The target is a cold-shock protein from Alphaproteobacteria, a member of a family of small nucleic acid-binding proteins. The site on it takes in a short helix, the loop that follows and the neighboring strands, along with an early loop and the C-terminus.

The target sequence: MAMGTVKWFNPTKGYGFIKPDDGGPDVFVHISAVEKAGHDNLAEGARISYEPKSGRSGKVSAEDLRIE

The starting binder, an antibody Fv: VH: EVQLLESGGGLVQPGGSLRLSCAASGFTVSDFSLSWVRQAPGKGLEWVSSIFRLTGIIYYADSVKGRFTISRDNSKNTLYLQMNSLRAEDTAVYYCARLGAIEGDTILDQPVWGQGTTVTVSS VL: QAVLTQPASLSASPGASASLTCTLRSGINVSDHEIYWYQQKPGSPPQYLLRYYSDSDKQQGSGVPSRFSGSKDASANAGILLISGLQSEDEADYYCMIVHDKSKVFGGGTKLTVL

Every structure here is predicted, and every statement about binding is inferred from those structures, not measured. Binder residues are marked HC or LC for the heavy or light chain, and unmarked residues belong to the target. Numbering runs sequentially along each chain rather than by an antibody scheme. Each mutant is built on and compared with the reference, the best design so far.

What does HC L54Y with LC D32Y/E34S do? HC Leu54 rests on Ile31 and makes a backbone hydrogen bond to Glu35, LC Asp32 grazes Arg47, Ile67 and Glu68, and LC Glu34 lies against Ala43. The mutant is predicted to bind far more tightly and becomes the reference. HC Tyr54 keeps the old contacts and adds His30, LC Tyr32 settles against Arg47 and Glu68, and LC Ser34 has no lasting contact. The two rings probably help by covering more surface, though no single change can take the credit.

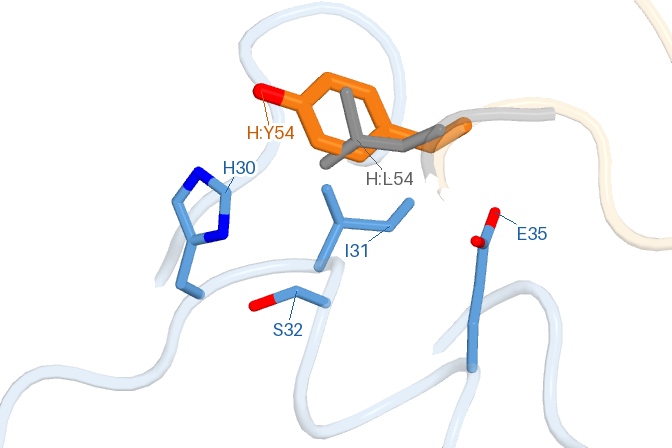
HC L54Y beside His30, Ile31, Ser32 and Glu35, with the old side chain gray, the new one orange and target residues blue. In every panel, a dashed line is a polar contact in that particular model; the text follows the consensus of the predictions, so the two can differ.

How about HC F52L/E103D with LC Y32V? HC Phe52 lies across Glu35, Gly38, His39 and Asp40, HC Glu103 brushes Pro11 and Thr12, and LC Tyr32 covers Arg47 and Glu68. This mutant comes out far behind in the prediction. The model cannot place it reliably, so there are no new contacts to read, but losing two interface rings is a plausible cause.

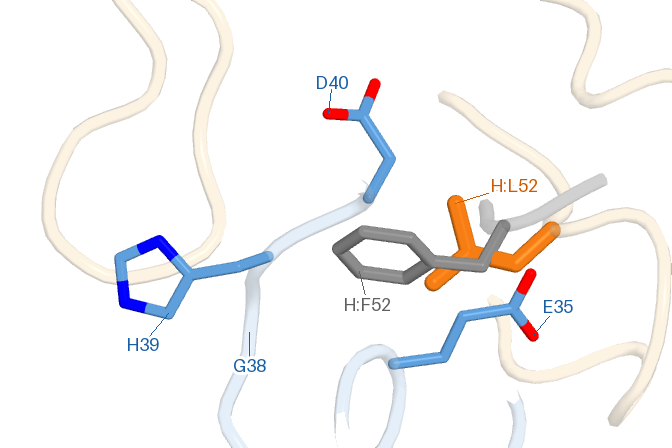
HC F52L with Glu35, Gly38, His39 and Asp40.

Does HC I102L matter, at a spot where isoleucine leans on Pro11? Predicted binding is essentially unchanged, and the reference stays. Leucine meets the same proline, which suggests that this hydrophobic contact tolerates either branching pattern.

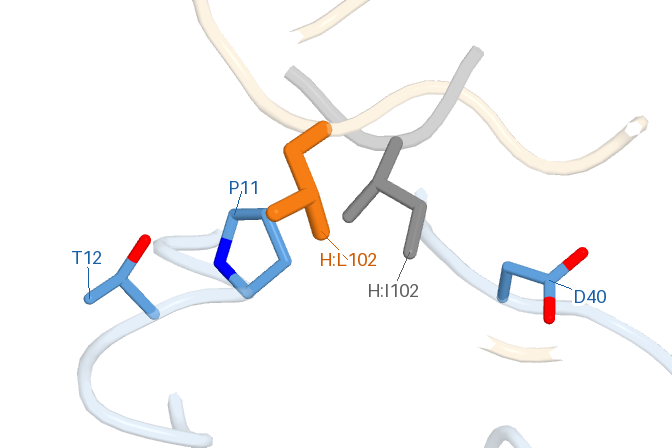
HC I102L near Pro11, Thr12 and Asp40.

What happens with HC G100I, in the third heavy-chain loop, where glycine has no consistent contact with the target? Predicted binding is improved, and the change is carried forward. HC Ile100 now sits against Asp40. Elsewhere, LC His33 gains a hydrogen bond to the Glu68 backbone, while LC Tyr53 loses its packing against Ala46. The added side chain probably fills empty space and may also stiffen the loop.

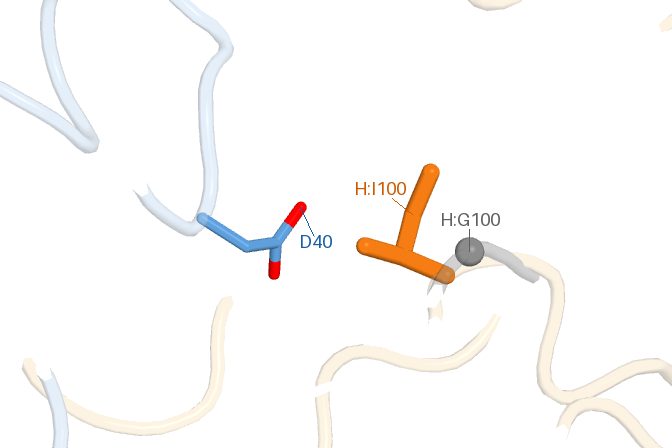
HC G100I next to Asp40.

What is the effect of HC R53M, given that the arginine hydrogen-bonds to the backbone of Pro11? By the model, the mutant is much less likely to bind. Methionine still reaches Pro11, but it cannot donate a hydrogen bond. A few light-chain contacts come and go as well, though the simplest explanation is the loss of that bond or of the positive charge.

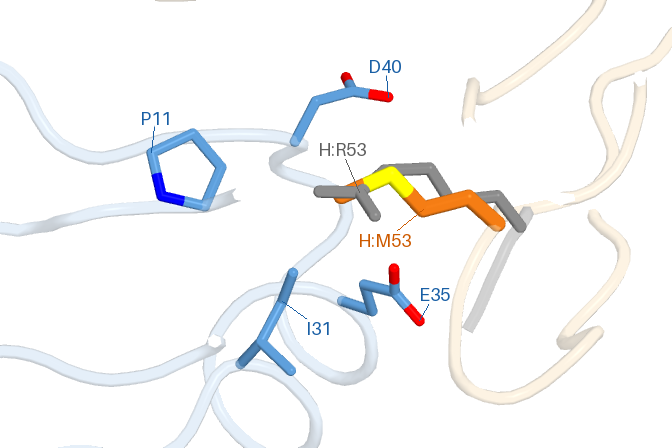
HC R53M among Pro11, Ile31, Glu35 and Asp40.

And LC Y53D, in the second light-chain loop? The tyrosine rests on Ala43 and hydrogen-bonds to the Ala46 backbone. Predicted binding is sharply reduced. Aspartate only skims Ala43, and the contacts of LC Tyr32 with Ala46 and LC His33 with Glu68 disappear too. A short, charged side chain seems unable either to cover this patch or to reach the backbone beside it.

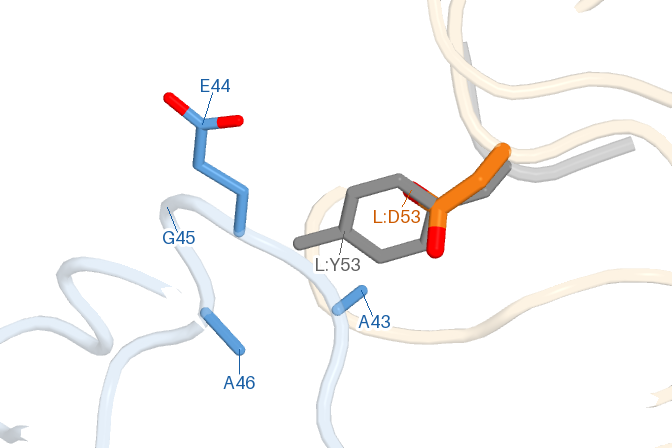
LC Y53D alongside Ala43, Glu44, Gly45 and Ala46.

How does HC F52N/Y59E/I102N fare? HC Phe52 covers the end of the helix and the loop through Asp40, HC Tyr59 hydrogen-bonds to the Lys36 backbone, and HC Ile102 touches Pro11. The prediction puts this mutant far behind, with no trustworthy bound arrangement. Trading three largely hydrophobic side chains for polar ones probably strips away packing, but their shares cannot be separated here.

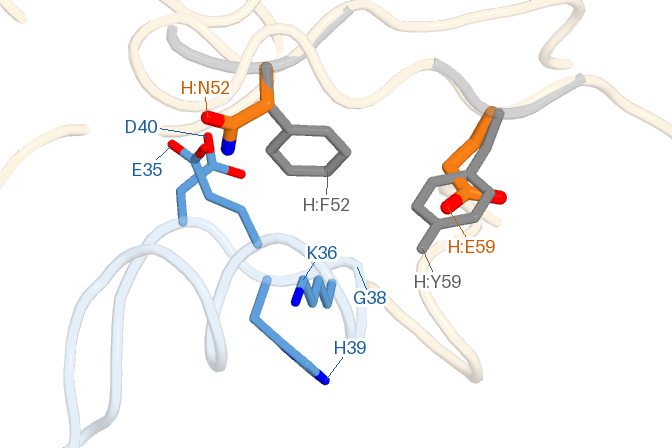
HC F52N/Y59E laid onto the reference pose, with Glu35, Lys36, Gly38, His39 and Asp40.

What comes of HC E103H, where the reference's glutamate holds no stable contact? The mutant comes out about level in the prediction and is not kept. Histidine picks up a contact with Pro11, while LC His33 loses its bond to Glu68. These may offset each other, or the position may simply contribute little.

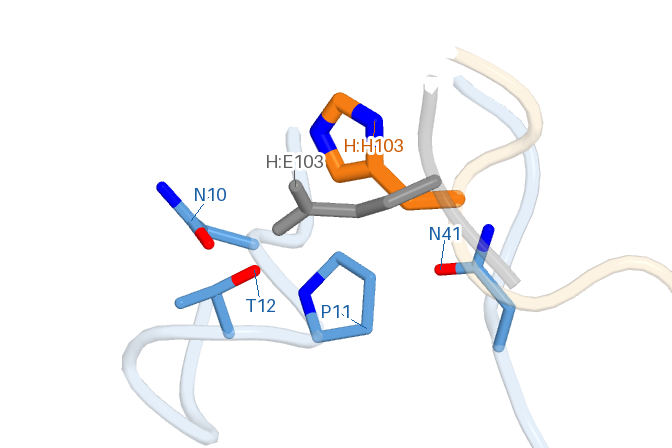
HC E103H near Asn10, Pro11, Thr12 and Asn41.

What about HC S33I, which replaces a serine hydrogen-bonded to Asp40? It is predicted to bind far more weakly. Isoleucine presses against Asp40 but has no hydroxyl to offer it. Covering a carboxylate while removing its hydrogen-bond partner is usually costly, and that is the likely problem here.

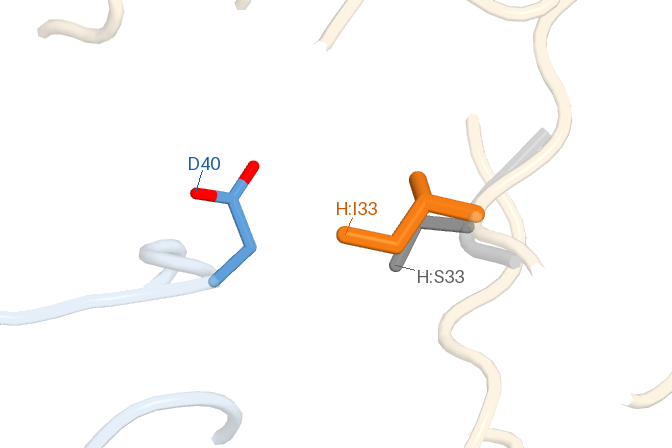
HC S33I beside Asp40.

Where does HC I100Y with LC Y32F/K104E land? HC Ile100 touches Asp40, LC Tyr32 lies over Ala46, Arg47 and Glu68, and LC Lys104 forms a salt bridge with Asp40. It lands far behind in the prediction. Both new rings keep their predecessors' contacts, but LC Glu104 no longer engages the target, and the bond from LC His33 to Glu68 is lost. The charge reversal near Asp40 is the leading suspect, although it is not tested alone.

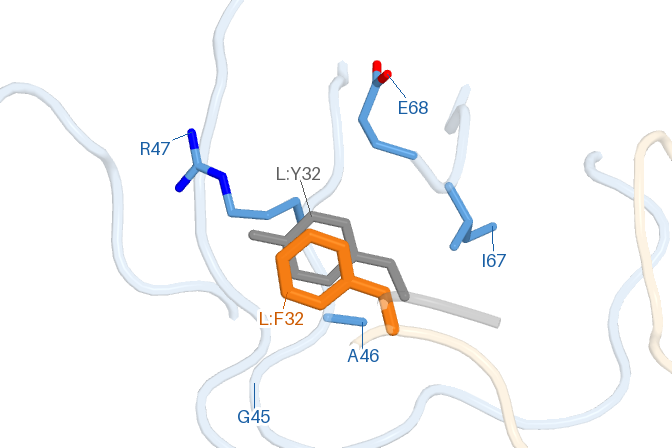
LC Y32F with Gly45, Ala46, Arg47, Ile67 and Glu68.

What does LC V99P do in the third light-chain loop, where valine sits against His39? The mutant comes out ahead in the prediction and becomes the reference. Proline makes only glancing contact with Gly38 and His39. LC Tyr53 gains a hydrogen bond to the Glu44 backbone, and LC His33 loses its bond to Glu68. These contacts do not clearly explain the gain; proline may favor a helpful loop shape.

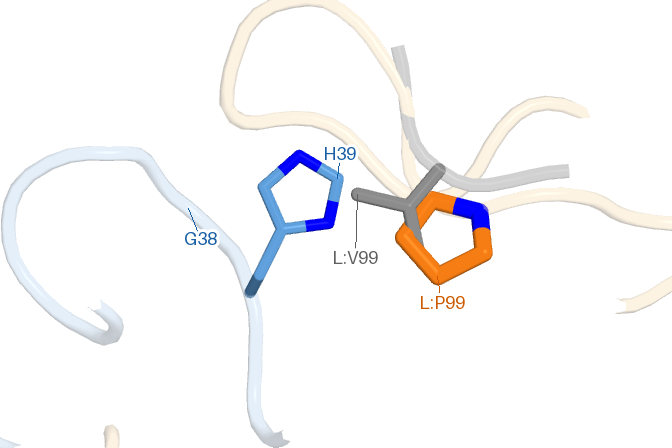
LC V99P next to Gly38 and His39.

How does LC Y32V behave on its own, replacing the ring that spans Ala46, Arg47 and Glu68? Predicted binding is greatly reduced. Valine hardly reaches those residues, and the loss spreads: LC Asn29 gives up a backbone hydrogen bond with Glu68, LC His33 leaves Ile67, and LC Tyr53 loses its bond to Ala46. The large side chain appears to seat this whole part of the light chain.

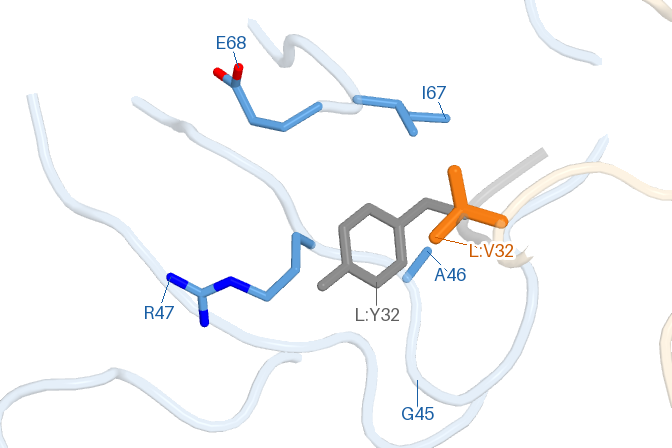
LC Y32V facing Gly45, Ala46, Arg47, Ile67 and Glu68.

And what of LC Y32F alone, at that same tyrosine over Ala46, Arg47 and Glu68? The model finds it about as likely to bind, so the reference keeps its tyrosine. Phenylalanine holds the same contacts. Read beside the valine result, this suggests that the ring does the work and the hydroxyl is dispensable.

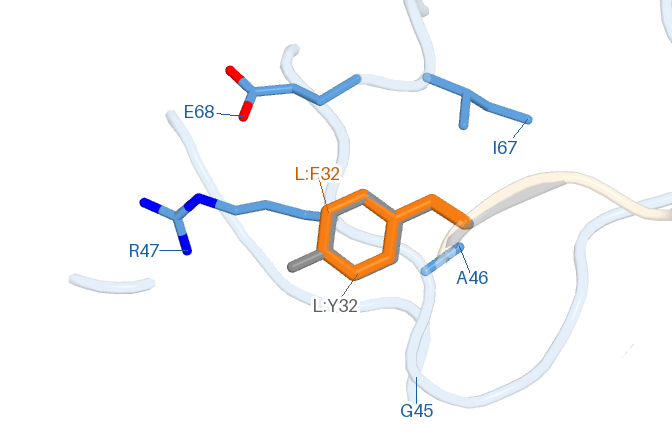
LC Y32F beside Gly45, Ala46, Arg47, Ile67 and Glu68.

What follows from HC Y59Q with LC Y53L/K102W? HC Tyr59 bonds to the Lys36 backbone, LC Tyr53 touches Ala43 and bonds to the backbones of Glu44 and Ala46, and LC Lys102 lies on Gly38. The mutant is predicted to bind much more weakly. LC Trp102 spreads over Lys36, Ala37 and Gly38 and hydrogen-bonds to the backbones of Glu35 and Gly38. However, HC Gln59 falls out of contact, LC Leu53 keeps only Ala43, and LC Asn29 and LC His33 let go of the C-terminus. Whatever the tryptophan adds seems to be outweighed by the loss of the two tyrosines.

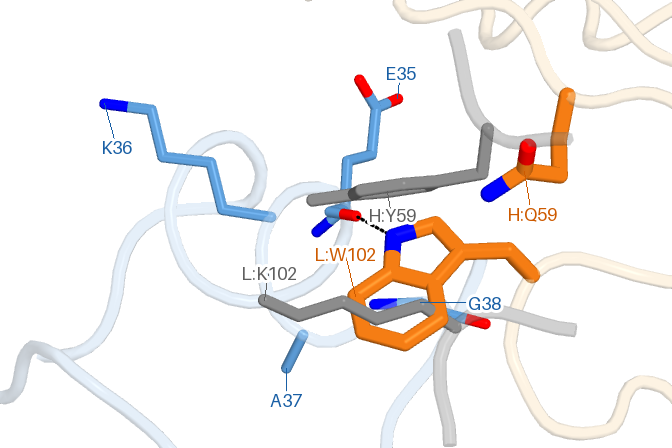
LC K102W and HC Y59Q around Glu35, Lys36, Ala37 and Gly38.

How does HC S33K/E103R with LC P99I compare? HC Ser33 hydrogen-bonds to Asp40, HC Glu103 has no regular partner, and LC Pro99 brushes Gly38 and His39. By the model, this mutant is far less likely to bind. Yet HC Lys33 forms a salt bridge with Asp40, HC Arg103 grazes Thr12 and LC Ile99 rests on His39, although LC His33 leaves Ile67. The contacts offer no clear explanation. Lysine, like isoleucine before it, may be too large for HC position 33, and removing the proline may also cost something.

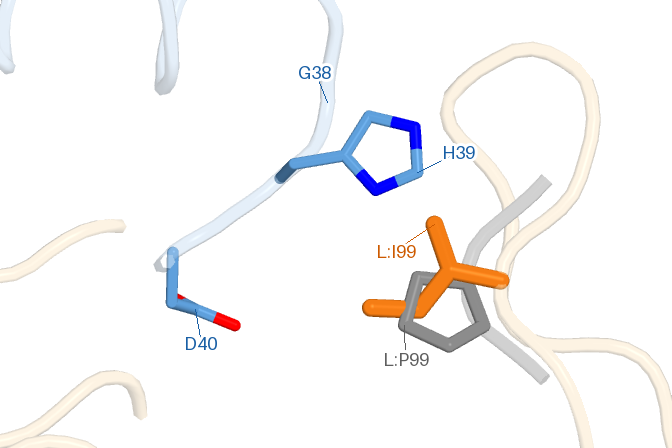
LC P99I near Gly38, His39 and Asp40.

Does HC Y54F make a difference? The tyrosine lies against His30 and Ile31, and its backbone bonds to Glu35. Predicted binding is about the same, and the reference stands. Phenylalanine drops His30 but keeps the rest, so neither the hydroxyl nor the His30 contact appears to add much.

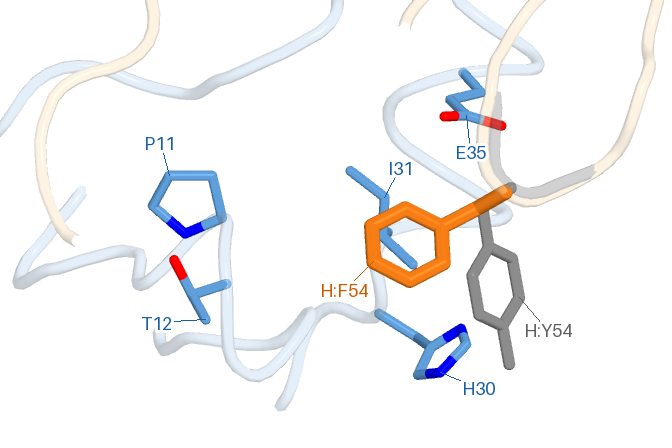
HC Y54F with Pro11, Thr12, His30, Ile31 and Glu35.

What does HC F52N do by itself, at the ring covering Glu35, Gly38, His39 and Asp40? It comes out far behind in the prediction, and the model finds no dependable way to dock it. This change alone is thus enough for the kind of loss seen in the earlier triple mutant that contains it. A small polar side chain presumably cannot replace the ring's broad contact.

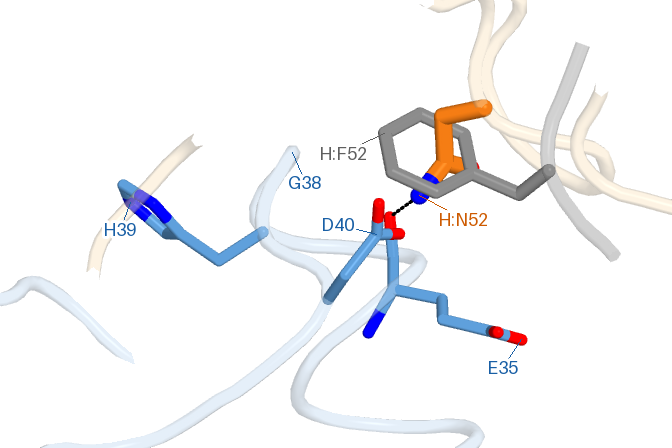
HC F52N facing Glu35, Gly38, His39 and Asp40.

What about HC F52H/I100Y with LC N29R? HC Phe52 occupies that same patch, HC Ile100 adjoins Asp40, and LC Asn29 pairs backbone to backbone with Glu68. Predicted binding is greatly reduced, and the placement is too uncertain to yield contacts. Every mutant lacking HC Phe52 behaves this way, so histidine's smaller, more polar ring is a likely cause, though the other two changes may contribute.

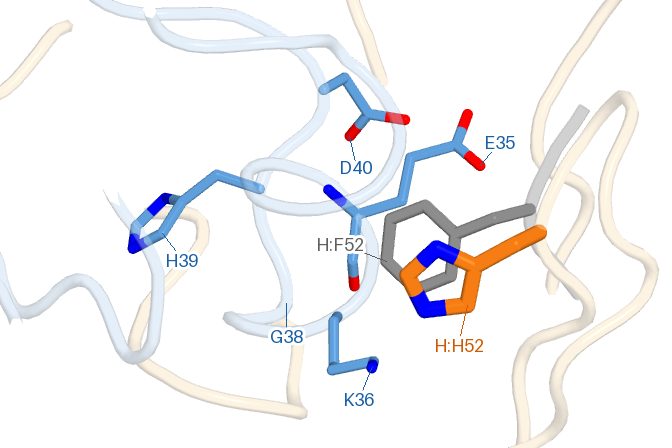
HC F52H laid onto the reference pose, with Glu35, Lys36, Gly38, His39 and Asp40.

The best design overall carries HC L54Y/G100I and LC D32Y/E34S/V99P. It is predicted to bind far more tightly than the start, and its interface is modelled with confidence.

Its sequence: VH: EVQLLESGGGLVQPGGSLRLSCAASGFTVSDFSLSWVRQAPGKGLEWVSSIFRYTGIIYYADSVKGRFTISRDNSKNTLYLQMNSLRAEDTAVYYCARLIAIEGDTILDQPVWGQGTTVTVSS VL: QAVLTQPASLSASPGASASLTCTLRSGINVSYHSIYWYQQKPGSPPQYLLRYYSDSDKQQGSGVPSRFSGSKDASANAGILLISGLQSEDEADYYCMIPHDKSKVFGGGTKLTVL

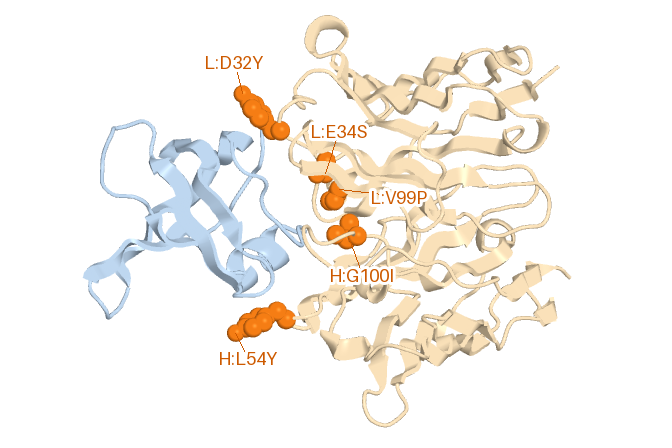
The whole final complex, with the target pale blue, the binder pale orange and the side chains that differ from the start as orange spheres.

So what does this target want from a binder? The predictions favor aromatic rings at three places: phenylalanine at HC 52 over the end of the helix, tyrosine or phenylalanine at LC 32 over Arg47 and Glu68, and tyrosine at LC 53, where it reaches the backbone of Glu44 and Ala46. Around Asp40, they favor a small hydrogen-bond donor at HC 33, isoleucine over glycine at HC 100, and probably a positive charge at LC 104. Arginine at HC 53, bonded to the Pro11 backbone, and proline at LC 99 are also preferred. The case for HC Tyr59 rests only on combined changes.

The model tolerates the conservative swaps tried at HC 54 and HC 102, as well as histidine at HC 103. It disfavors shrinking the key rings, removing hydrogen bonds to the target's backbone and putting bulk at HC 33, and a negative charge facing Asp40 also looks unwelcome. In these mutants, extra contacts do not restore predicted binding once one of those anchors is gone.